Biochemist: The target is a DUF2470 domain-containing protein from Thiohalobacter, and the binder is an antibody Fv.

Target sequence: MSQTQTDTDFLAAEEKARMIEHMNEDHADAVLNYVHAFLGVQAATAARLLDIDRDAMSVEYHTDQGRVLGRIPFTEPLTGKAQIRPVLVEMAKVARQRLGLAVPAPH

Starting binder: VH: QVQLQESGAEVMKPGASVKISCKATGYKFKTFFMEWMKQRPGGGLEYIGEIVLKVGKGYYNEKFKGKATFTADTSSNTAYMQLSSLTSEDSAVYYCARRSTPLDYWGQGTTLTVSS VL: DIELTQSPATLSVTPGDSVSLSCRASQSLSNLVHWYQQKSHEPPRLLIKYASVLESGIPSRFSGSGSGTDFTLSINSVETEDFGMYFCGQTVPKLTTFGGGTKLEIK

Computed backbone of the complex, before any changes:
Amino acid sequence: MSQTQTDTDFLAAEEKARMIEHMNEDHADAVLNYVHAFLGVQAATAARLLDIDRDAMSVEYHTDQGRVLGRIPFTEPLTGKAQIRPVLVEMAKVARQRLGLAVPAPH
Amino acid sequence: QVQLQESGAEVMKPGASVKISCKATGYKFKTFFMEWMKQRPGGGLEYIGEIVLKVGKGYYNEKFKGKATFTADTSSNTAYMQLSSLTSEDSAVYYCARRSTPLDYWGQGTTLTVSS
Amino acid sequence: DIELTQSPATLSVTPGDSVSLSCRASQSLSNLVHWYQQKSHEPPRLLIKYASVLESGIPSRFSGSGSGTDFTLSINSVETEDFGMYFCGQTVPKLTTFGGGTKLEIK
């Protein structure tokens, strides 16, 4: 049995790709805020989401040194795909609060 | 209909500099990175580096530091690569490519010939 | 630097044959390998992203599989427009790198 199939049961590969692309195209500022707030890398100037599994998101960020990989754990493992969007939204709010940025109103 | 349009072929002498352009249409230019690749005849693809367009900062493969310089003009949605101190080893096709995580759209390529 | 080793260097086939192309990474990439097609006198074109996700507009006879260090591009029933070069590539970390390519040619 392939180990990669247990993660695809959580979120189908095509669905994950669309979500990653959406985050990077429309929410790149949020991904950078995750790196600043949760990895503490204030020198990062850009970031992109690479992957999500039950335990964490994998990110790429740029510093003066170039590309660097990071892993940002969720507070608790995700239990299903319906949980992903609420968790990412909540993390975006927490990140902005930690950085002293305005927290946008929903809608 | 994302499109990357590169500037035309160049024939240059050793020691000169050349500036290759890559004009982007069909998407929000600053939301993606732009990468540059070199391909010699019959050869594989070699990464030169990328520009993070939102901040205008270039990042270079160590092999190309001092050879390549990336800039962009966000008002015309155009990325540029300048190659300096040209030698015959710089003769190749040069591609720009838009980076999501994969390189999802590529320019048509710019052929550079450096000869004495 | 991550090296990608493609094999075979050349595949000579008849239209209608099914083929598999191999890409082996020098270290684990999870699913972060992408496949590109380059026809004669053309730029590369993205075929498969994230090892297994078909890019929009690419025929369903193309498929990708693998994770970690071993990746496969499969073409079910090769058509005449499929002949050309195939590259695997990755954009993580530090440097984007490509395999040396596999030439798919008519027998």

Where is the site?

Structural biologist: It spans a helical stretch including Ala17, Glu21 and Glu25, and strands bearing Arg48, Glu60, His62 and Arg67. All the structures and binding outcomes here are computed, not measured. Numbering is sequential along each chain; binder residues carry VH or VL, and the others are the target's.

Biochemist: Take VH phenylalanine 32 to valine, VH glutamate 50 to aspartate, VL serine 52 to glycine and VL leucine 95 to alanine. True or false: this binds less tightly than the start.

Structural biologist: True, far less tightly, by prediction. Originally VH Phe32 rests against Glu25, while VH Glu50 hydrogen-bonds to His62 and pairs with Arg67. Both VL residues are peripheral. Aspartate may be too short to reach, but the variant has no reliable pose to check.

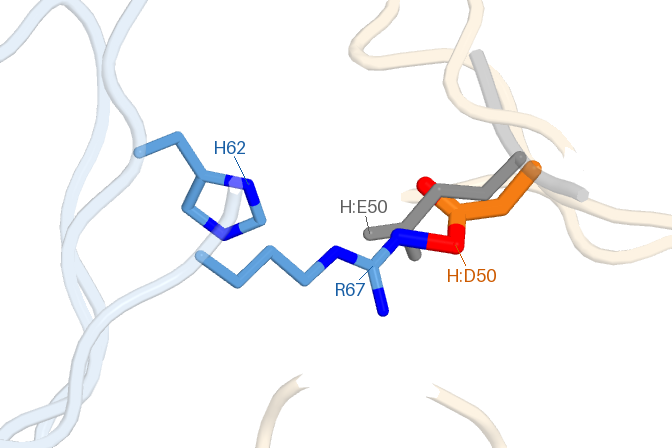
VH glutamate 50 to aspartate near His62 and Arg67, with the old side chain gray, the new one orange and target residues blue. Each close-up shows one of several predicted models, with close polar atoms joined by dashes; some don't hold up in repeat predictions, and the text doesn't count them.

Biochemist: Does combining VH threonine 31 to alanine, VH leucine 53 to valine, VL leucine 32 to tyrosine and VL leucine 95 to proline help or hurt?

Structural biologist: It hurts predicted binding badly. These residues at most graze the target, yet no convincing complex emerges. The contacts don't explain the loss.

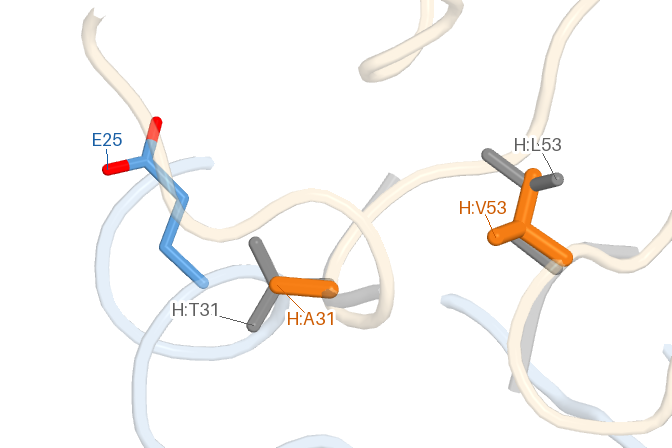
VH threonine 31 to alanine and VH leucine 53 to valine, laid onto the earlier pose, with Glu25 drawn.

Biochemist: Is it correct that VH tyrosine 59 to methionine with VH serine 100 to lysine outperforms the start?

Structural biologist: No, it is predicted to underperform greatly. VH Met59 still touches Gly66 but lacks the tyrosine's hydrogen bond to Thr45 and packing against His62, which also loses its bond to VH Glu50. VH Lys100 trades a backbone hydrogen bond to Arg48 for a salt bridge with Glu21, apparently too little compensation.

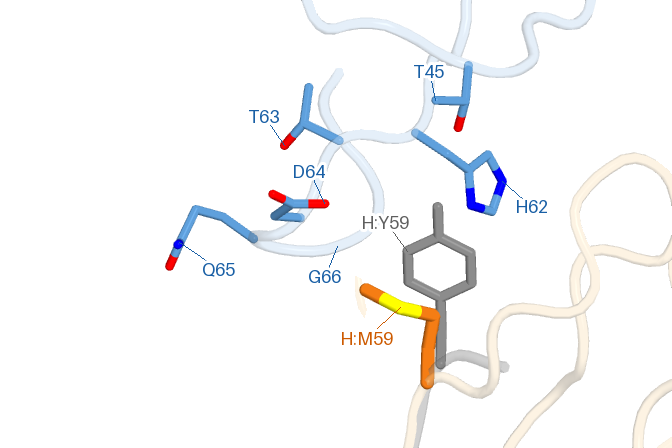
VH tyrosine 59 to methionine beside Thr45, His62 and Gly66.

Biochemist: Is binding lower or higher after VH phenylalanine 32 to arginine, VH serine 100 to aspartate, VL serine 52 to histidine and VL leucine 95 to valine?

Structural biologist: Much lower, as modelled. VH Phe32 meets Glu25 and VH Ser100 meets Arg48, so the new charges look complementary. But the variant cannot be placed reliably, and the cause stays unclear.

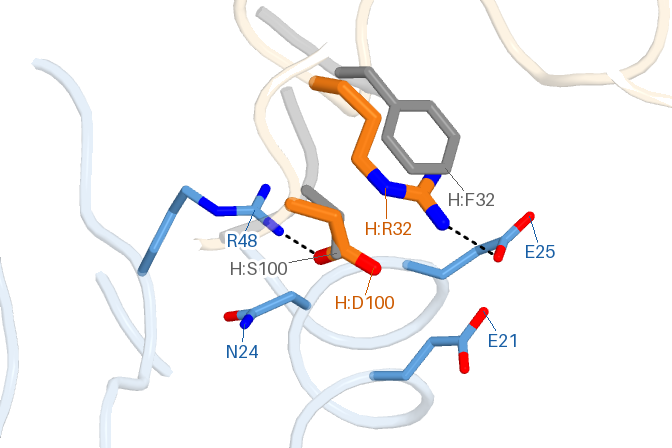
VH phenylalanine 32 to arginine and VH serine 100 to aspartate, with Glu21, Glu25 and Arg48.

Biochemist: What is the net effect of VH threonine 31 to alanine, VH tyrosine 59 to lysine, VH arginine 99 to lysine and VL lysine 49 to isoleucine?

Structural biologist: A large predicted loss. The binder sits differently, without the salt bridges from VH Arg99 to Glu60 and VL Lys49 to Glu21. VH Ala31 now makes backbone hydrogen bonds with Gln42 and Ala43, while VH Lys59 lands near Arg98, where like charges may repel.

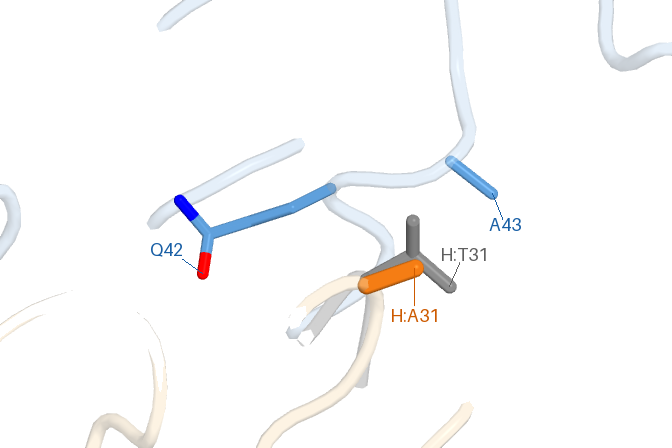
VH threonine 31 to alanine by Gln42 and Ala43, with the old binder laid onto the new pose.

Biochemist: True or false: VH arginine 99 to isoleucine with VL leucine 95 to isoleucine weakens binding.

Structural biologist: True, and the computed drop is large. VH Arg99 has mixed surroundings, pairing with Glu60 but lying near the positive Arg67, which VL Leu95 just brushes. A hydrophobic side chain may suit that charged patch poorly, though no dependable pose shows it.

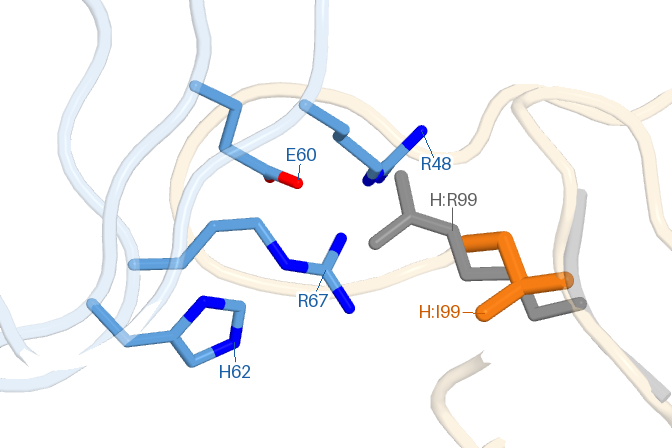
VH arginine 99 to isoleucine among Arg48, Glu60, His62 and Arg67.

Biochemist: Do VH glutamate 50 to glutamine, VH tyrosine 59 to phenylalanine, VL leucine 32 to isoleucine and VL threonine 91 to serine help or hurt?

Structural biologist: They hurt predicted binding. The pose changes: VH Gln50 and VH Phe59 meet Arg98 instead of His62, VL Ile32 lies against Arg71 and Pro73, and VL Ser91 lacks the threonine's backbone bond to Arg67. The deleted charge and hydroxyl may help hold the original arrangement.

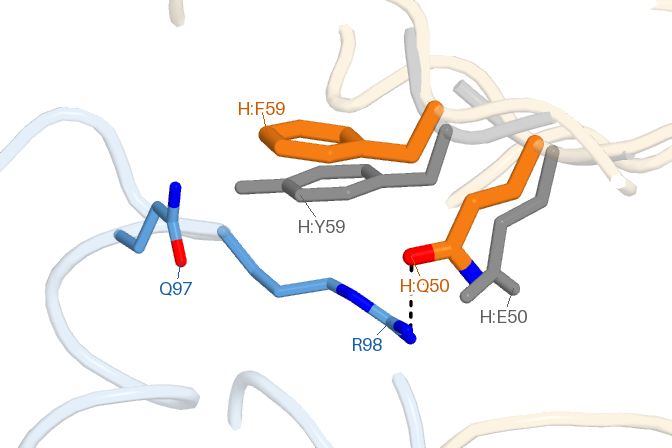
VH tyrosine 59 to phenylalanine and VH glutamate 50 to glutamine near Gln97 and Arg98, with the old binder laid onto the new pose.

Biochemist: Does a design with VH phenylalanine 33 to methionine, VH tyrosine 59 to glutamine, VL leucine 32 to proline and VL tyrosine 50 to alanine outperform the start?

Structural biologist: No, it is expected to bind far worse. It removes the rings of VH Phe33 over Ala46, Arg48 and His62, VH Tyr59 against His62 and Gly66, and VL Tyr50 against Ala17. Losing that much packing could explain why no clear pose appears.

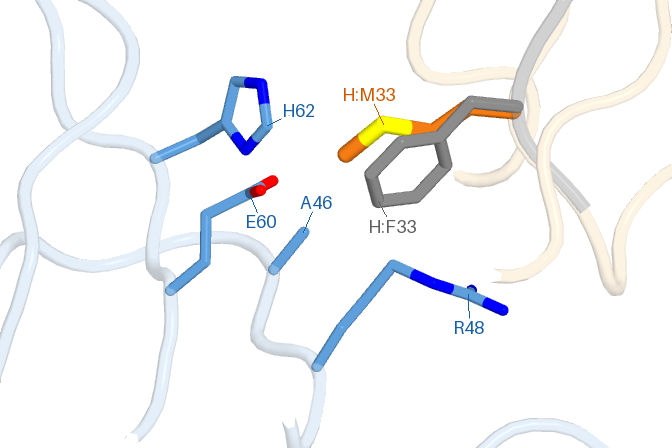
VH phenylalanine 33 to methionine, laid onto the earlier pose, with Ala46, Arg48 and His62.

Biochemist: Is binding lower or higher after VH valine 52 to isoleucine and VL valine 53 to isoleucine?

Structural biologist: Lower, by prediction. VH Ile52 stays against His62, while VL Ile53 keeps Ala13 and Glu14 but loses Ala17. The helix may fit valine better, although neither mutation is tested alone.

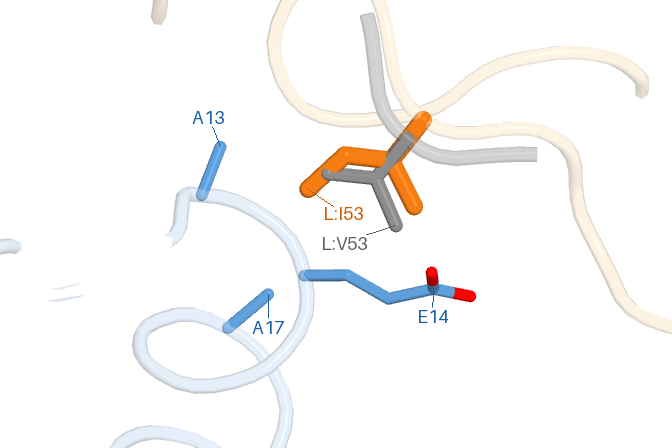
VL valine 53 to isoleucine beside Ala13, Glu14 and Ala17.

Biochemist: What is the net effect of VH phenylalanine 33 to tyrosine with VH valine 52 to isoleucine?

Structural biologist: A predicted gain, so both carry forward into the best design so far. VH Tyr33 keeps a ring against Arg48 and His62, and the larger VH Ile52 takes over the Ala46 contact while retaining His62. VH Glu50 no longer sits close to Glu60, perhaps easing repulsion. The previous design shares that relief and VH Ile52, so the partner mutation seems to matter.

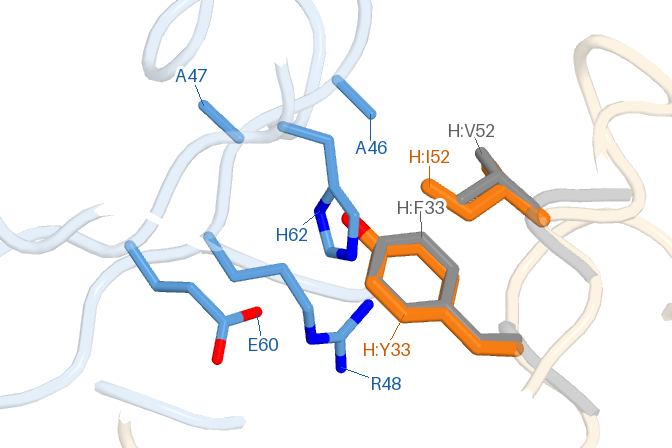
VH phenylalanine 33 to tyrosine and VH valine 52 to isoleucine, with Ala46, Arg48 and His62.

Biochemist: True or false: adding VL leucine 32 to glycine and VL proline 93 to aspartate weakens the best design so far.

Structural biologist: False; predicted binding is roughly equal, and neither is kept. VL Gly32 gives up Leu50, and VL Asp93 and VL Val92 no longer pack against Leu69. A new backbone hydrogen bond from VL Asp93 to Arg67 may offset that.

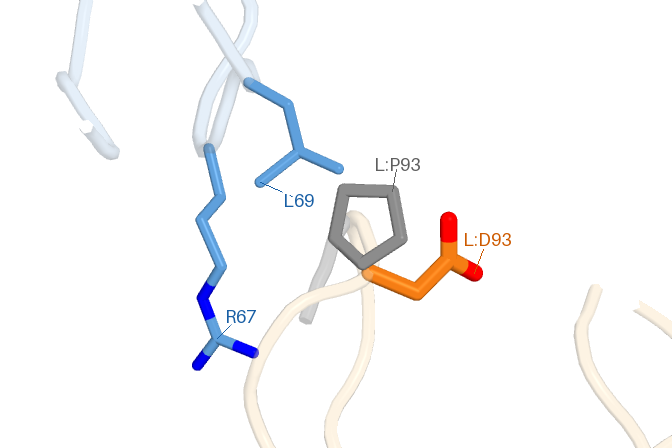
VL proline 93 to aspartate near Arg67 and Leu69.

Biochemist: Does VH phenylalanine 32 to tryptophan with VH glutamate 35 to tryptophan help or hurt?

Structural biologist: It hurts modelled binding severely. VH Trp32 still leans on Glu25, but VH Trp35 cannot make the glutamate's salt bridge with Arg67, and VH Tyr47 loses its hydrogen bond there too. A bulky neutral ring probably disrupts the polar network around that arginine.

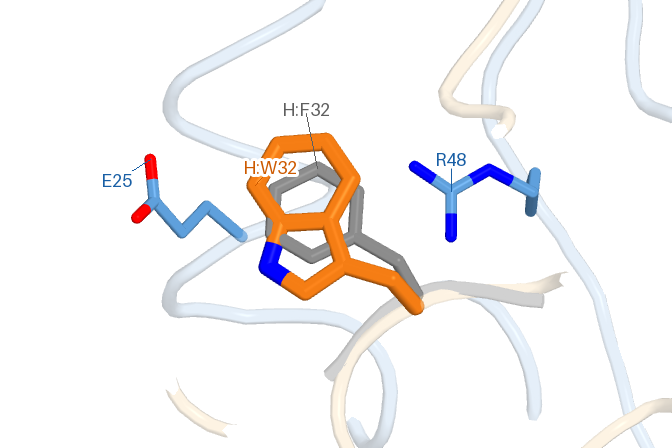
VH phenylalanine 32 to tryptophan, with Glu25 and Arg48.

Biochemist: Is it correct that VH tyrosine 59 to serine with VL leucine 95 to glutamine beats the best design so far?

Structural biologist: No, its predicted binding falls far short. VH Ser59 loses the ring's contacts with His62 and Gly66, and the bond from VH Glu50 to His62 goes again. VL Gln95 only skims Arg67, as leucine does, so the missing ring is the likelier cause.

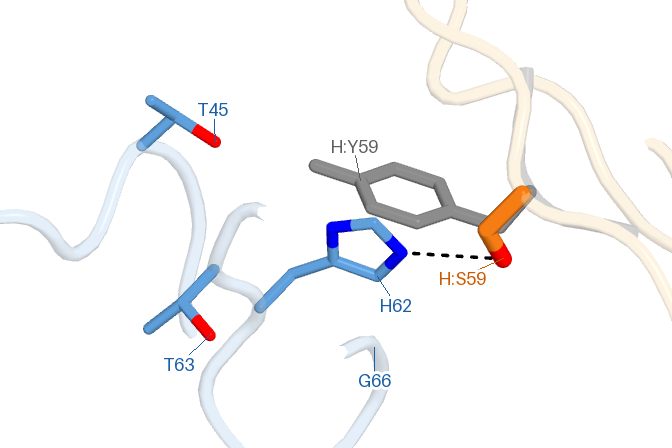
VH tyrosine 59 to serine near His62, Thr63 and Gly66.

Biochemist: Is binding lower or higher after VH arginine 99 to lysine and VL leucine 32 to tyrosine?

Structural biologist: Far lower, as computed. Beforehand, VH Arg99 pairs with Glu60 and VL Leu32 nestles against Leu50. Lysine keeps the charge but changes the geometry, and tyrosine adds bulk. Without a trustworthy pose, either could be responsible.

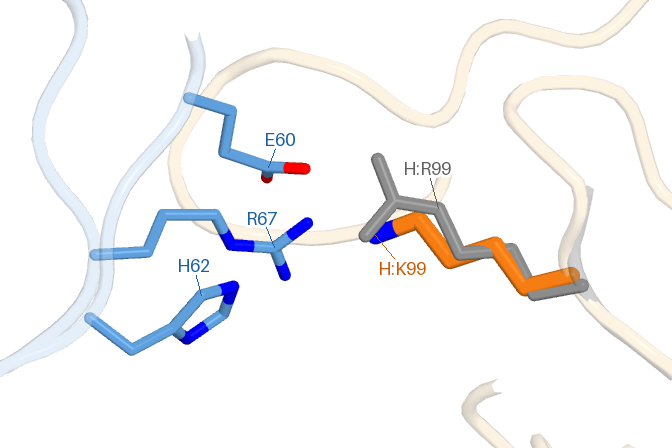
VH arginine 99 to lysine beside Glu60, His62 and Arg67.

Biochemist: What is the net effect of VH lysine 28 to arginine, VH threonine 31 to valine, VH arginine 99 to aspartate and VL proline 93 to glycine?

Structural biologist: A gain in predicted binding, and all four carry forward. VH Asp99 pairs with Arg48 rather than Glu60 and removes a positive charge near Arg67, suggesting that an acid suits the space between these arginines. VH Arg28 gains a salt bridge with Asp26, VH Val31 stays against Glu25, and VL Gly93 exchanges Leu69 packing for a backbone bond to Arg67. Other contacts go, including the backbone bond from VH Ser100 to Arg48. No single mutation can take the credit.

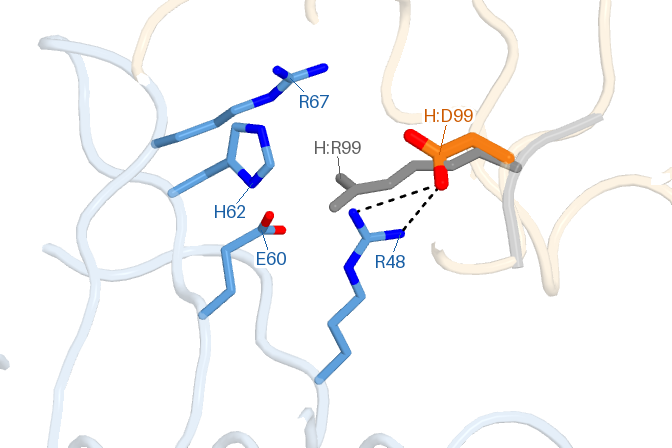
VH arginine 99 to aspartate among Arg48, Glu60, His62 and Arg67.

Biochemist: True or false: VH arginine 28 to histidine with VH valine 31 to isoleucine loosens binding.

Structural biologist: False; the prediction is about the same, and neither is kept. VH Ile31 still touches Glu25, while VH His28 drops the Asp26 salt bridge, which therefore looks dispensable.

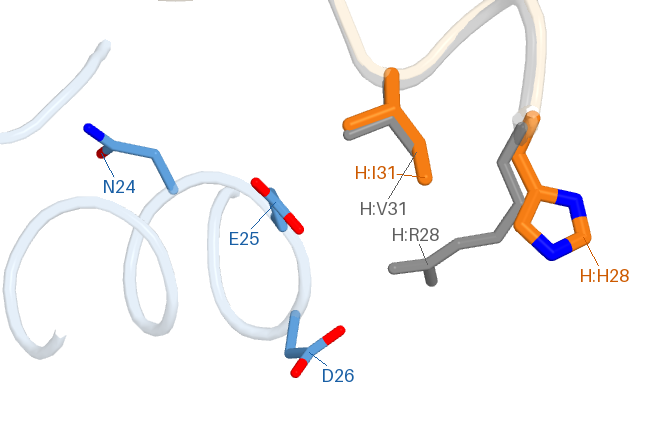
VH valine 31 to isoleucine and VH arginine 28 to histidine, with Asn24, Glu25 and Asp26.

Biochemist: Do VH phenylalanine 32 to proline, VH tyrosine 33 to phenylalanine, VH tyrosine 59 to isoleucine and VL tyrosine 50 to leucine help or hurt?

Structural biologist: They hurt expected binding. VH Phe33 and VL Leu50 preserve their packing, and VH Lys30 replaces VH Arg28 at Asp26. But VH Pro32 leaves Glu25, and VH Ile59 hardly reaches His62, losing Gly66 and the tyrosine's hydrogen bond to the Thr63 backbone. Those losses plausibly dominate.

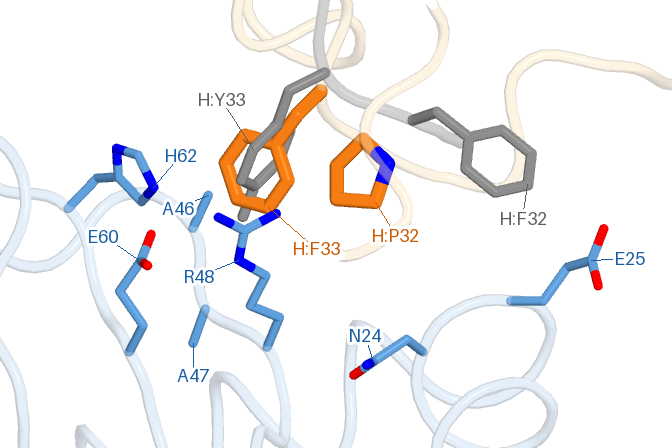
VH tyrosine 33 to phenylalanine and VH phenylalanine 32 to proline, with Glu25, Ala46, Arg48 and His62.

Biochemist: Which design is best overall?

Structural biologist: The one carrying VH Arg28, VH Val31, VH Tyr33, VH Ile52, VH Asp99 and VL Gly93. It is predicted to bind far better than the start, with a confidently modelled interface.

Its sequence: VH: QVQLQESGAEVMKPGASVKISCKATGYRFKVFYMEWMKQRPGGGLEYIGEIILKVGKGYYNEKFKGKATFTADTSSNTAYMQLSSLTSEDSAVYYCARDSTPLDYWGQGTTLTVSS VL: DIELTQSPATLSVTPGDSVSLSCRASQSLSNLVHWYQQKSHEPPRLLIKYASVLESGIPSRFSGSGSGTDFTLSINSVETEDFGMYFCGQTVGKLTTFGGGTKLEIK

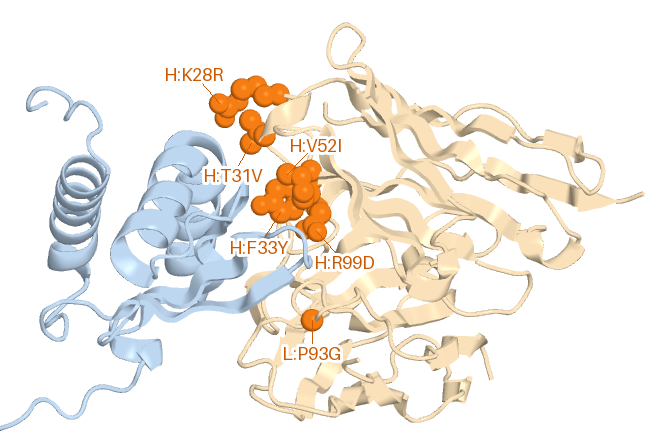
The final complex, with the target pale blue, the binder pale orange and side chains that differ from the start as orange spheres.

Biochemist: So what does this target want from a binder?

Structural biologist: The predictions favor acids facing its arginines: VH Glu35 and VH Glu50 at Arg67, and VH Asp99 at Arg48. Arg67 also takes hydrogen bonds from VH Tyr47, VL Thr96 and the backbones of VL Thr91 and VL Gly93. Around His62 they favor aromatic and branched packing from VH Tyr33, VH Tyr59 and VH Ile52. Along the helix, they keep VH Phe32 on Glu25, VL Tyr50 and VL Val53 on Ala17, and the positive VL Lys49 at Glu21.

They disfavor disturbing the glutamates at Arg67 or replacing VH Tyr59 or VH Phe32. Every design that does so fares worse, as does every one changing VL Leu95 despite its slight contact. Those mutations always come with others, so each position's own share remains an inference.